Scientist: The target is the transcription antitermination protein NusB from Deinococcus.

Target sequence: MTRRREKASAPSNSRRAAREFAFRVLFESERGQVPLQEALNRARLNMAHGDDTYPELGDEAVDFARDLLGAQTARRAEVDSLLTRTIRGWTFEQMAQTDLNVLRLATAEMLRGEDPHPPIIESFVRVARKFGGEDSGRFVNGVLSGVSRTIEEQGALPLPGPDGSGDDA

Starting minibinder sequence: MKKLTEKEGKKKLREIMKEILAKGVTTAAELFSLLSIYLDKTPDENTRAALFRLAFYLIDEAQ

This is the structural model for those sequences.
Amino acid sequence: MTRRREKASAPSNSRRAAREFAFRVLFESERGQVPLQEALNRARLNMAHGDDTYPELGDEAVDFARDLLGAQTARRAEVDSLLTRTIRGWTFEQMAQTDLNVLRLATAEMLRGEDPHPPIIESFVRVARKFGGEDSGRFVNGVLSGVSRTIEEQGALPLPGPDGSGDDA
Amino acid sequence: MKKLTEKEGKKKLREIMKEILAKGVTTAAELFSLLSIYLDKTPDENTRAALFRLAFYLIDEAQ
């Protein structure tokens, strides 16, 4: 009788839902070879149409996702440089597209500095597990932990310093 | 490149679905790997968009 509280009339403003929405948009844009704005417009239309492939988001969550997508686009070179330093010799061509998209979004969000890193990592590890499986979740968790450490070190002393000998969690 | 009509696009999607099911896909990772192959083989934008919706639907259903 007591149900989960699906609040059928209220769109979600959850950060977690917004992050998955951003991932779906980015994946469709890059894998489908469409401009990011067009992929975002399609995703919003599908969400409004109620076809269940996108979570229904409130305005704040949509704005958050749009800002996140914009950040990873505007700062792509910085994001990719940080990832390359962290993954130590892996190439992006060796990764599943879903893992790379997760890593780029999460790194861009951590670089924005607006939220604590652990919830960001947890959210994107869940996305990686959902779309790429358990191995993807473990891989993404290890990489994002390293990215988080590097960002925190650069925040205290903004110097480039790729040291692959450190501990990775 | 010639765009497919809505009817032709739906027929193409059914063919792709049959191939995915015939391969015995059991995980989201396998599904995305197979859909990636079909995405590369499908130049029509309408069919590619429908493949993404199908992929997201199947992954959501597998949860």

Colleague: All structures and outcomes here are computed, and none is confirmed by experiment.

Scientist: Is the binder's F52->I variant predicted to bind more tightly or more loosely than the starting design?

Colleague: Far more tightly, by prediction, so it becomes the running best. In binder helix 3, phenylalanine lies against target F27, E28, R31 and G32. Isoleucine keeps all but G32, while binder L35 now reaches target F27 and binder R48 reaches target Q33. The smaller hydrophobic side chain may let its neighbours settle closer.

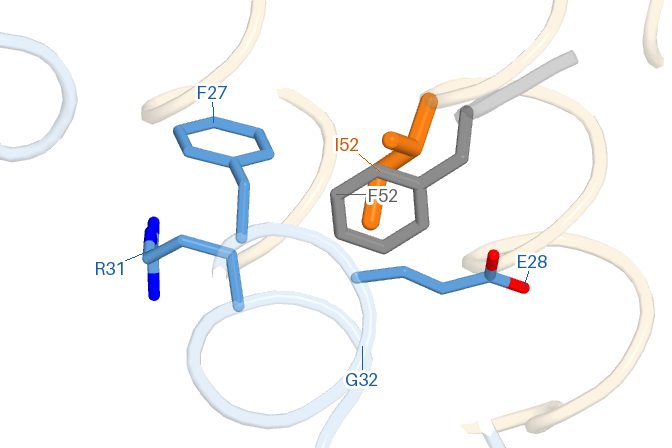
F52->I beside target F27, E28, R31 and G32, with the old side chain gray, the new one orange and target residues blue. Throughout, dashed lines are the polar contacts of just the one model drawn; only those that persist from model to model count as bonds in the text.

Scientist: Would F32->M be preferred over the running best?

Colleague: Yes, it is predicted to bind better, and the substitution carries forward. This helix 2 phenylalanine touches target F27, T98 and F131, whereas methionine touches only F27 and T98. The contacts alone don't explain the gain, though a flexible hydrophobic chain may fit more comfortably than a rigid ring.

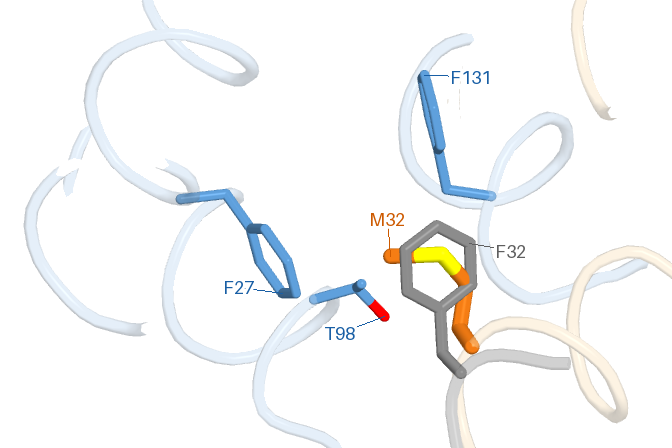
F32->M with target F27, T98 and F131.

Scientist: Should we expect M32->H to bind worse than the running best?

Colleague: Yes, far worse in the prediction, so methionine stays. Histidine retains target F27 but loses T98, and binder A29 leaves target G132. A new salt bridge from binder R53 to target D51 doesn't compensate. A rigid, polar ring probably suits this largely hydrophobic patch poorly.

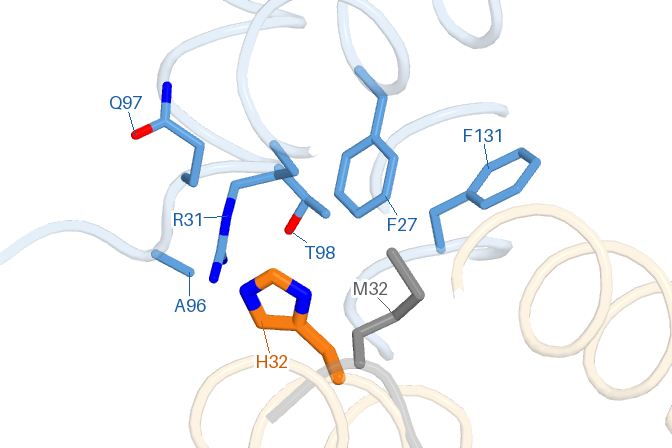
M32->H among target residues including F27, T98 and F131.

Scientist: Does R48->Q tighten or loosen predicted binding?

Colleague: It loosens it in the model, so arginine stays. From helix 3, R48 rests against target G32 and Q33 and hydrogen-bonds to the G32 backbone. Glutamine still touches G32 but loses both that bond and Q33, suggesting that arginine's longer reach matters.

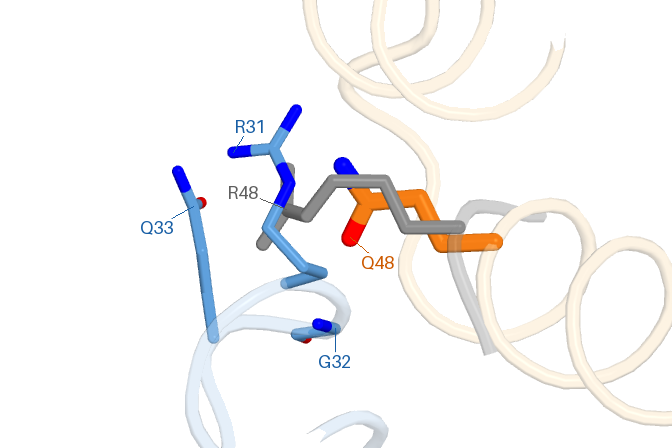
R48->Q near target R31, G32 and Q33.

Scientist: Would N46->E be a better choice for engaging the target?

Colleague: No, predicted binding is about equal, and the running best stands. N46, in binder helix 3, only grazes target R42, and glutamate makes no lasting contact. An opposite charge nearby does not guarantee a salt bridge.

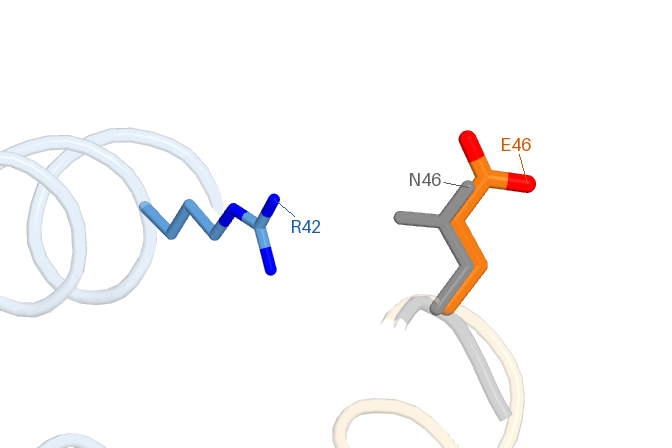
N46->E beside target R42.

Scientist: Is F56->W expected to bind worse?

Colleague: No, it is expected to bind about as well, and phenylalanine stays. Either ring in this helix 3 position lies against target R24, F27, E28, T53 and F131. Tryptophan adds hydrogen bonds to target E28 and Y54, while binder L39 meets target F27 and binder R53 pairs with target D51. These additions bring no clear benefit, perhaps because the aromatic packing common to both already does most of the work.

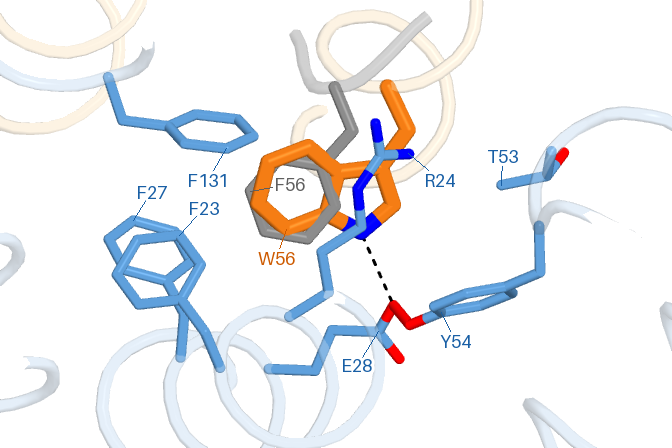
F56->W among target residues including R24, F27, E28, Y54 and F131.

Scientist: Is D40->S modelled as binding more tightly or more loosely?

Colleague: Neither, it is modelled as about the same, so the running best is unchanged. Serine gives up the salt bridge from helix 2 to target R31. Binder I52 also loses R31, while binder M32 gains target F131. The bridge seems dispensable, as can happen when water competes for charged groups.

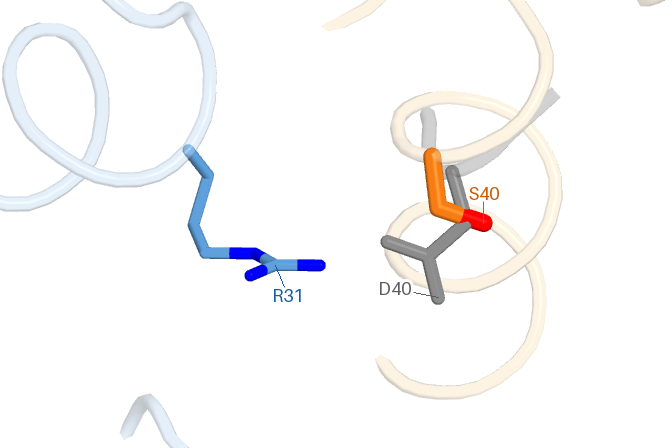
D40->S beside target R31.

Scientist: Would F56->N be preferred over the running best?

Colleague: No, the running best is predicted to bind far better. Phenylalanine spans target R24, F27, E28, T53 and F131, but with asparagine the binder cannot be placed reliably, so its new contacts are unknown. A small polar amide presumably cannot replace the broad surface that phenylalanine or tryptophan supplies.

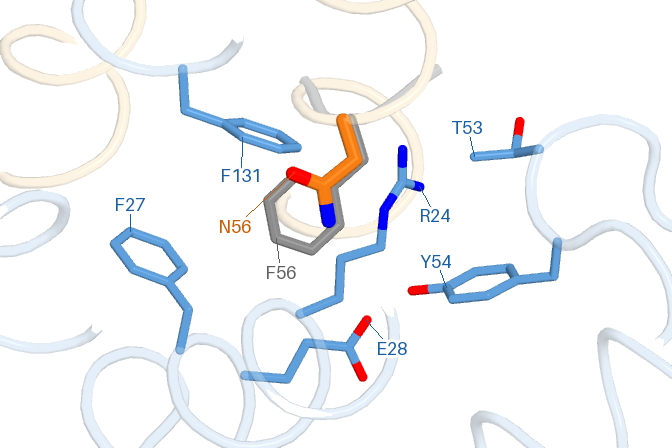
F56->N overlaid on the earlier design's pose, with target R24, F27, E28, T53, Y54 and F131.

Scientist: Should S36->W weaken predicted binding?

Colleague: Yes, predicted binding is weaker, and serine stays. S36, in helix 2, has a backbone hydrogen bond with target R31. Tryptophan lies on target F27 instead, and binder M32 loses that ring. Binder A28 and A29 also lose target F131 and G132, respectively. The added bulk appears to disturb how this helix sits.

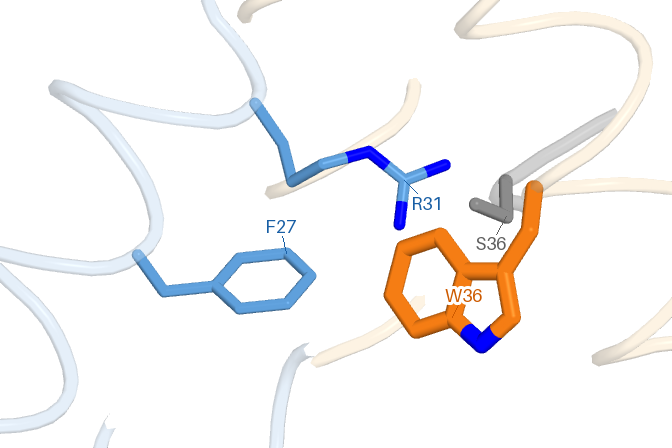
S36->W with target F27 and R31.

Scientist: Is D60->R predicted to hold the target more tightly or more loosely?

Colleague: More loosely, according to the prediction, so aspartate stays. Near the end of helix 3, D60 forms salt bridges with target R24 and K130, despite the like charge of target E20 nearby. Arginine loses those bridges and touches target T53, while binder M32 gains target F131. The target's positive residues probably set the charge preference here.

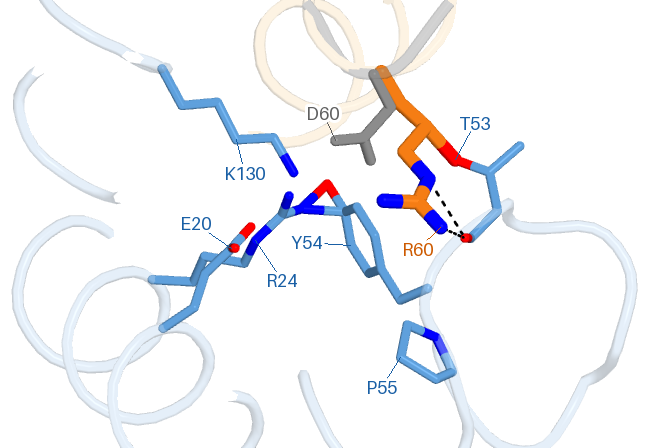
D60->R near target residues including E20, R24, T53 and K130.

Scientist: Would L39->I/I52->D be favored for engaging the target?

Colleague: No, computed binding is far better for the running best. There, L39 in helix 2 leans on target R31, and binder I52 on target F27, E28 and R31. The variant has no dependable placement. Burying aspartate against the target's F27 ring and acidic E28 is a plausible cause, but the two substitutions' effects can't be separated.

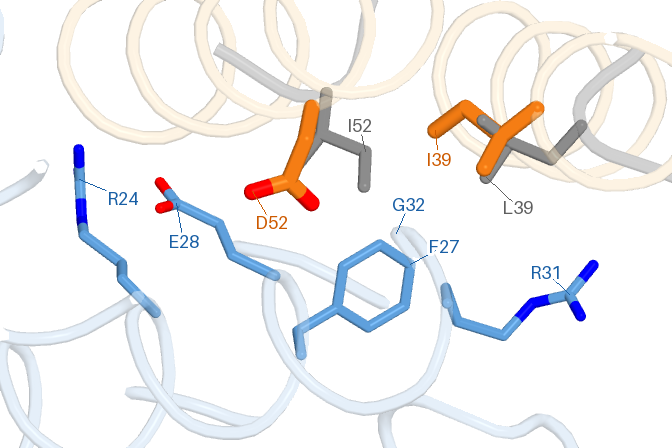
L39->I/I52->D overlaid on the earlier design's pose, with target R24, F27, E28, R31 and G32.

Scientist: Should we expect I52->Y to bind worse?

Colleague: Yes, the expected binding is far worse, and isoleucine stays. Its fit against target F27, E28 and R31 gives way to an uncertain binding arrangement. Since phenylalanine also trails isoleucine, an aromatic ring may be too bulky here, and tyrosine adds a hydroxyl that would need a partner if buried.

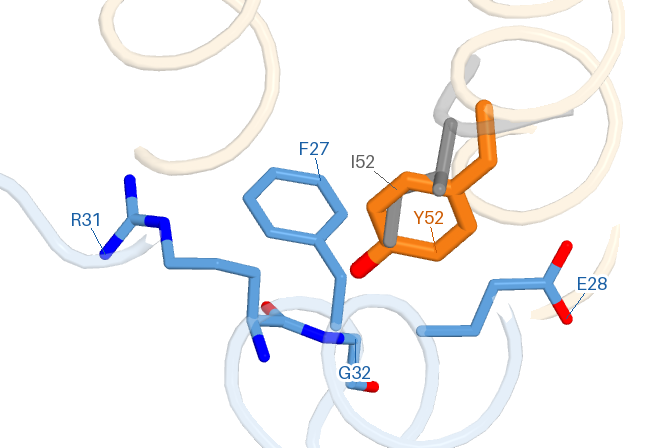
I52->Y with target F27, E28, R31 and G32.

Scientist: Does N46->Y/I52->N give tighter or looser modelled binding?

Colleague: Far looser in the model, so neither substitution is kept. Binder N46 only brushes target R42, while binder I52 sits against target F27, E28 and R31. No trustworthy arrangement emerges for the variant. Losing hydrophobic packing at position 52 seems the likelier cause, although the tyrosine may contribute.

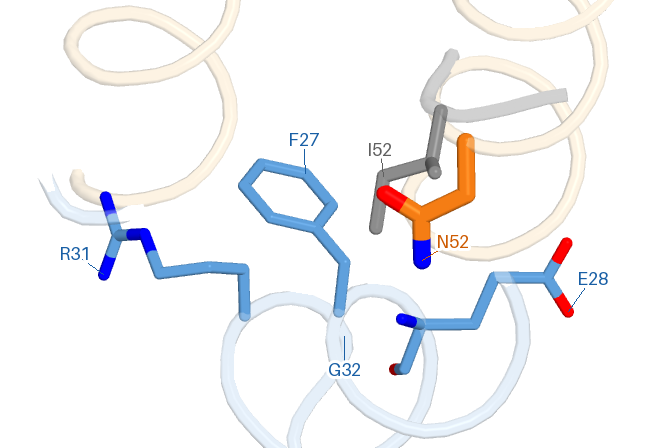
I52->N with target F27, E28, R31 and G32.

Scientist: Would L13->A/Y57->A be preferred over the running best?

Colleague: Yes, it is predicted to bind far better, and both substitutions carry forward. Position 13, in helix 1, has no persistent target contact either way. In helix 3, Y57 rests on target T53, which alanine scarcely reaches. Binder M32 trades target T98 for F131, binder R53 meets target N46, and binder D60 gains a hydrogen bond to target T53. Removing bulk may let the helices reseat, but neither substitution can take the credit alone.

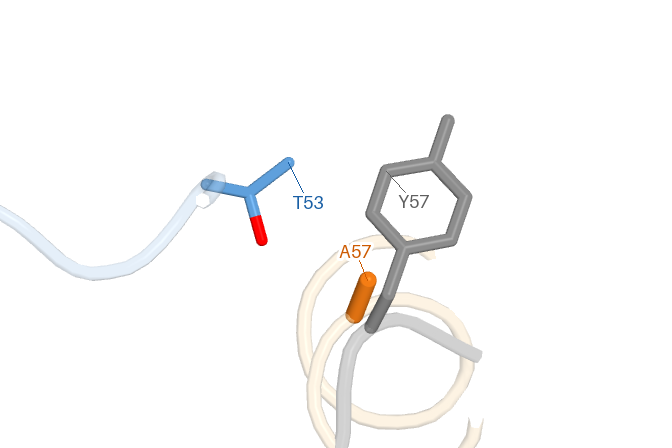
Y57->A beside target T53.

Scientist: Is D40->L expected to bind worse than this new running best?

Colleague: No, predicted binding is about the same, and aspartate stays. Leucine only skims target R31, losing the salt bridge, and binder S36 loses its backbone hydrogen bond to that arginine. Binder M32 regains target T98. As with serine, the charge at position 40 appears unnecessary.

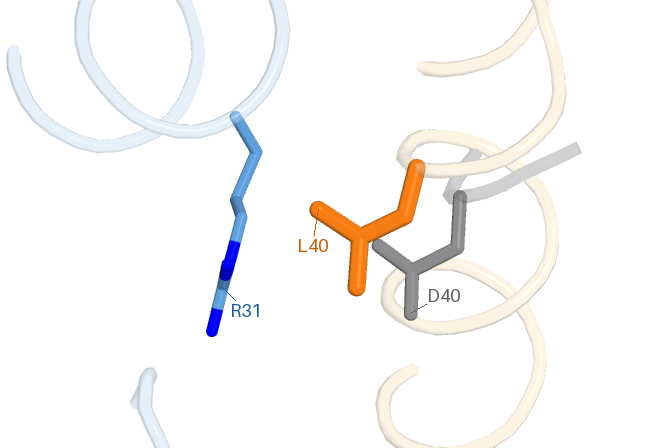
D40->L beside target R31.

Scientist: Is L35->V/R48->E predicted to bind more tightly or more loosely?

Colleague: Far more loosely, by prediction, so the running best stands. Shortening L35 in helix 2 removes its contact with target F27. Glutamate at 48 still touches target G32 but loses Q33 and the backbone hydrogen bond. Binder M32 also loses target F131, and binder E45 loses target V34. The earlier glutamine variant suggests that removing arginine hurts, but valine's share is unresolved.

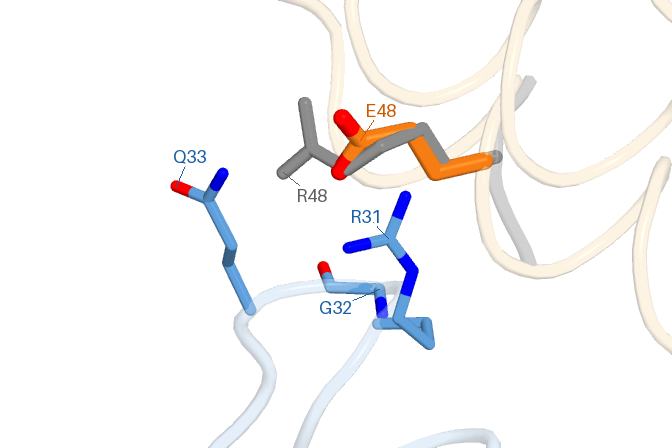
R48->E near target R31, G32 and Q33.

Scientist: Would A29->L be the better choice for engaging the target?

Colleague: No, neither is computed to bind better, so alanine stays. In helix 2, it sits against target G132, while leucine makes only glancing contact with target F131 and G132. The larger side chain apparently finds little extra to hold.

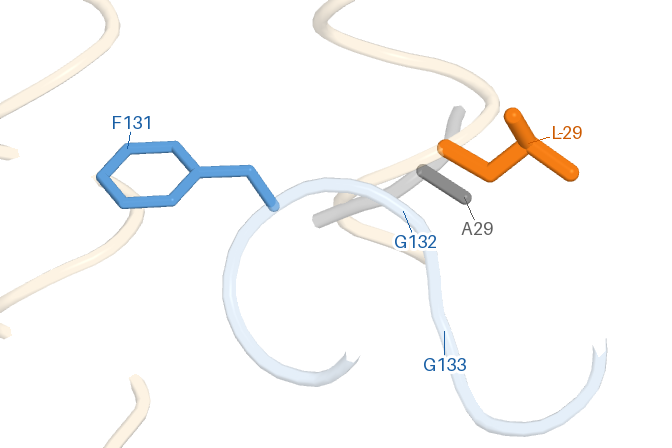
A29->L with target F131, G132 and G133.

Scientist: Should A28->L/F56->E bind worse in the prediction?

Colleague: Yes, it is predicted to bind far worse and is set aside. A28, in binder helix 2, touches target F131, and binder F56 covers target R24, F27, E28 and F131. The variant's position on the target is uncertain. Replacing the ring with a negative charge near target E28 could explain this, consistent with the asparagine result, but crowding by leucine is also possible.

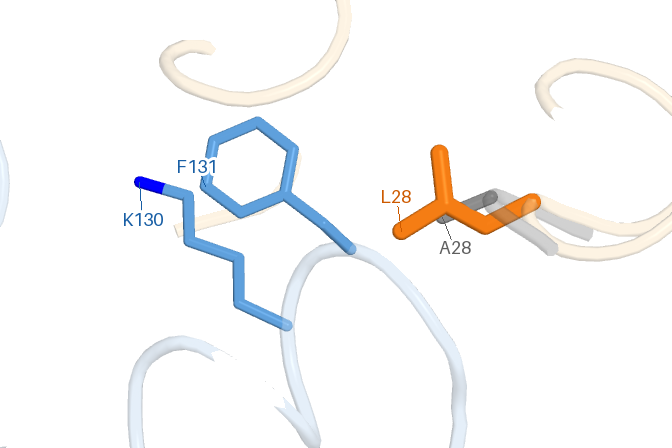
A28->L overlaid on the earlier design's pose, with target K130 and F131.

Scientist: Which design comes out best overall?

Colleague: The one carrying L13->A/F32->M/F52->I/Y57->A. It is predicted to bind far better than the start, with a confidently modelled interface.

Its sequence is: MKKLTEKEGKKKAREIMKEILAKGVTTAAELMSLLSIYLDKTPDENTRAALIRLAFALIDEAQ

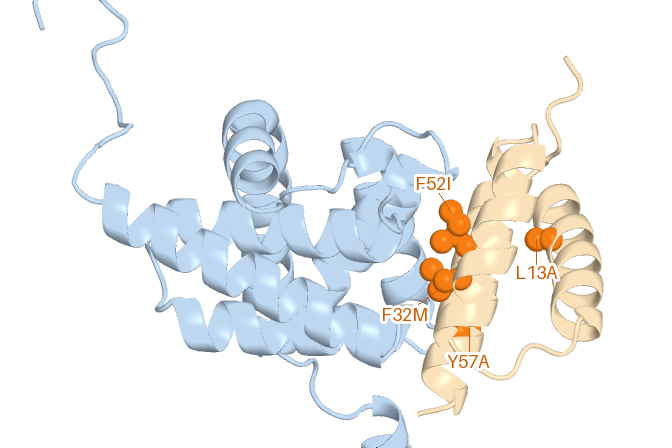
The whole final complex, with the target pale blue, the binder pale orange and side chains that differ from the start as orange spheres.

Scientist: What does this target want from a binder?

Colleague: The predictions favor well-fitted hydrophobic packing from binder helices 2 and 3 around target F27 and F131. On the binder, that means compact isoleucine at 52, flexible methionine at 32, and phenylalanine or tryptophan at 56, with A28, L35 and I59 lining the same patch.

Around it, they favor arginine at binder position 48 to reach the target's G32 backbone, aspartate at 60 to pair with target R24 and K130, and a small residue like serine at 36. Alanines at binder positions 13 and 57 are favored as a pair. Binder positions 29, 40 and 46 tolerate the single substitutions tried, without benefit.

The predictions argue against rings at binder positions 32 and 52, bulk at 36, a positive charge at 60, and giving up the arginine at 48 or the aromatic surface at 56. Polar or acidic residues at 52 also look unfavorable, though asparagine and aspartate appear there only alongside another substitution.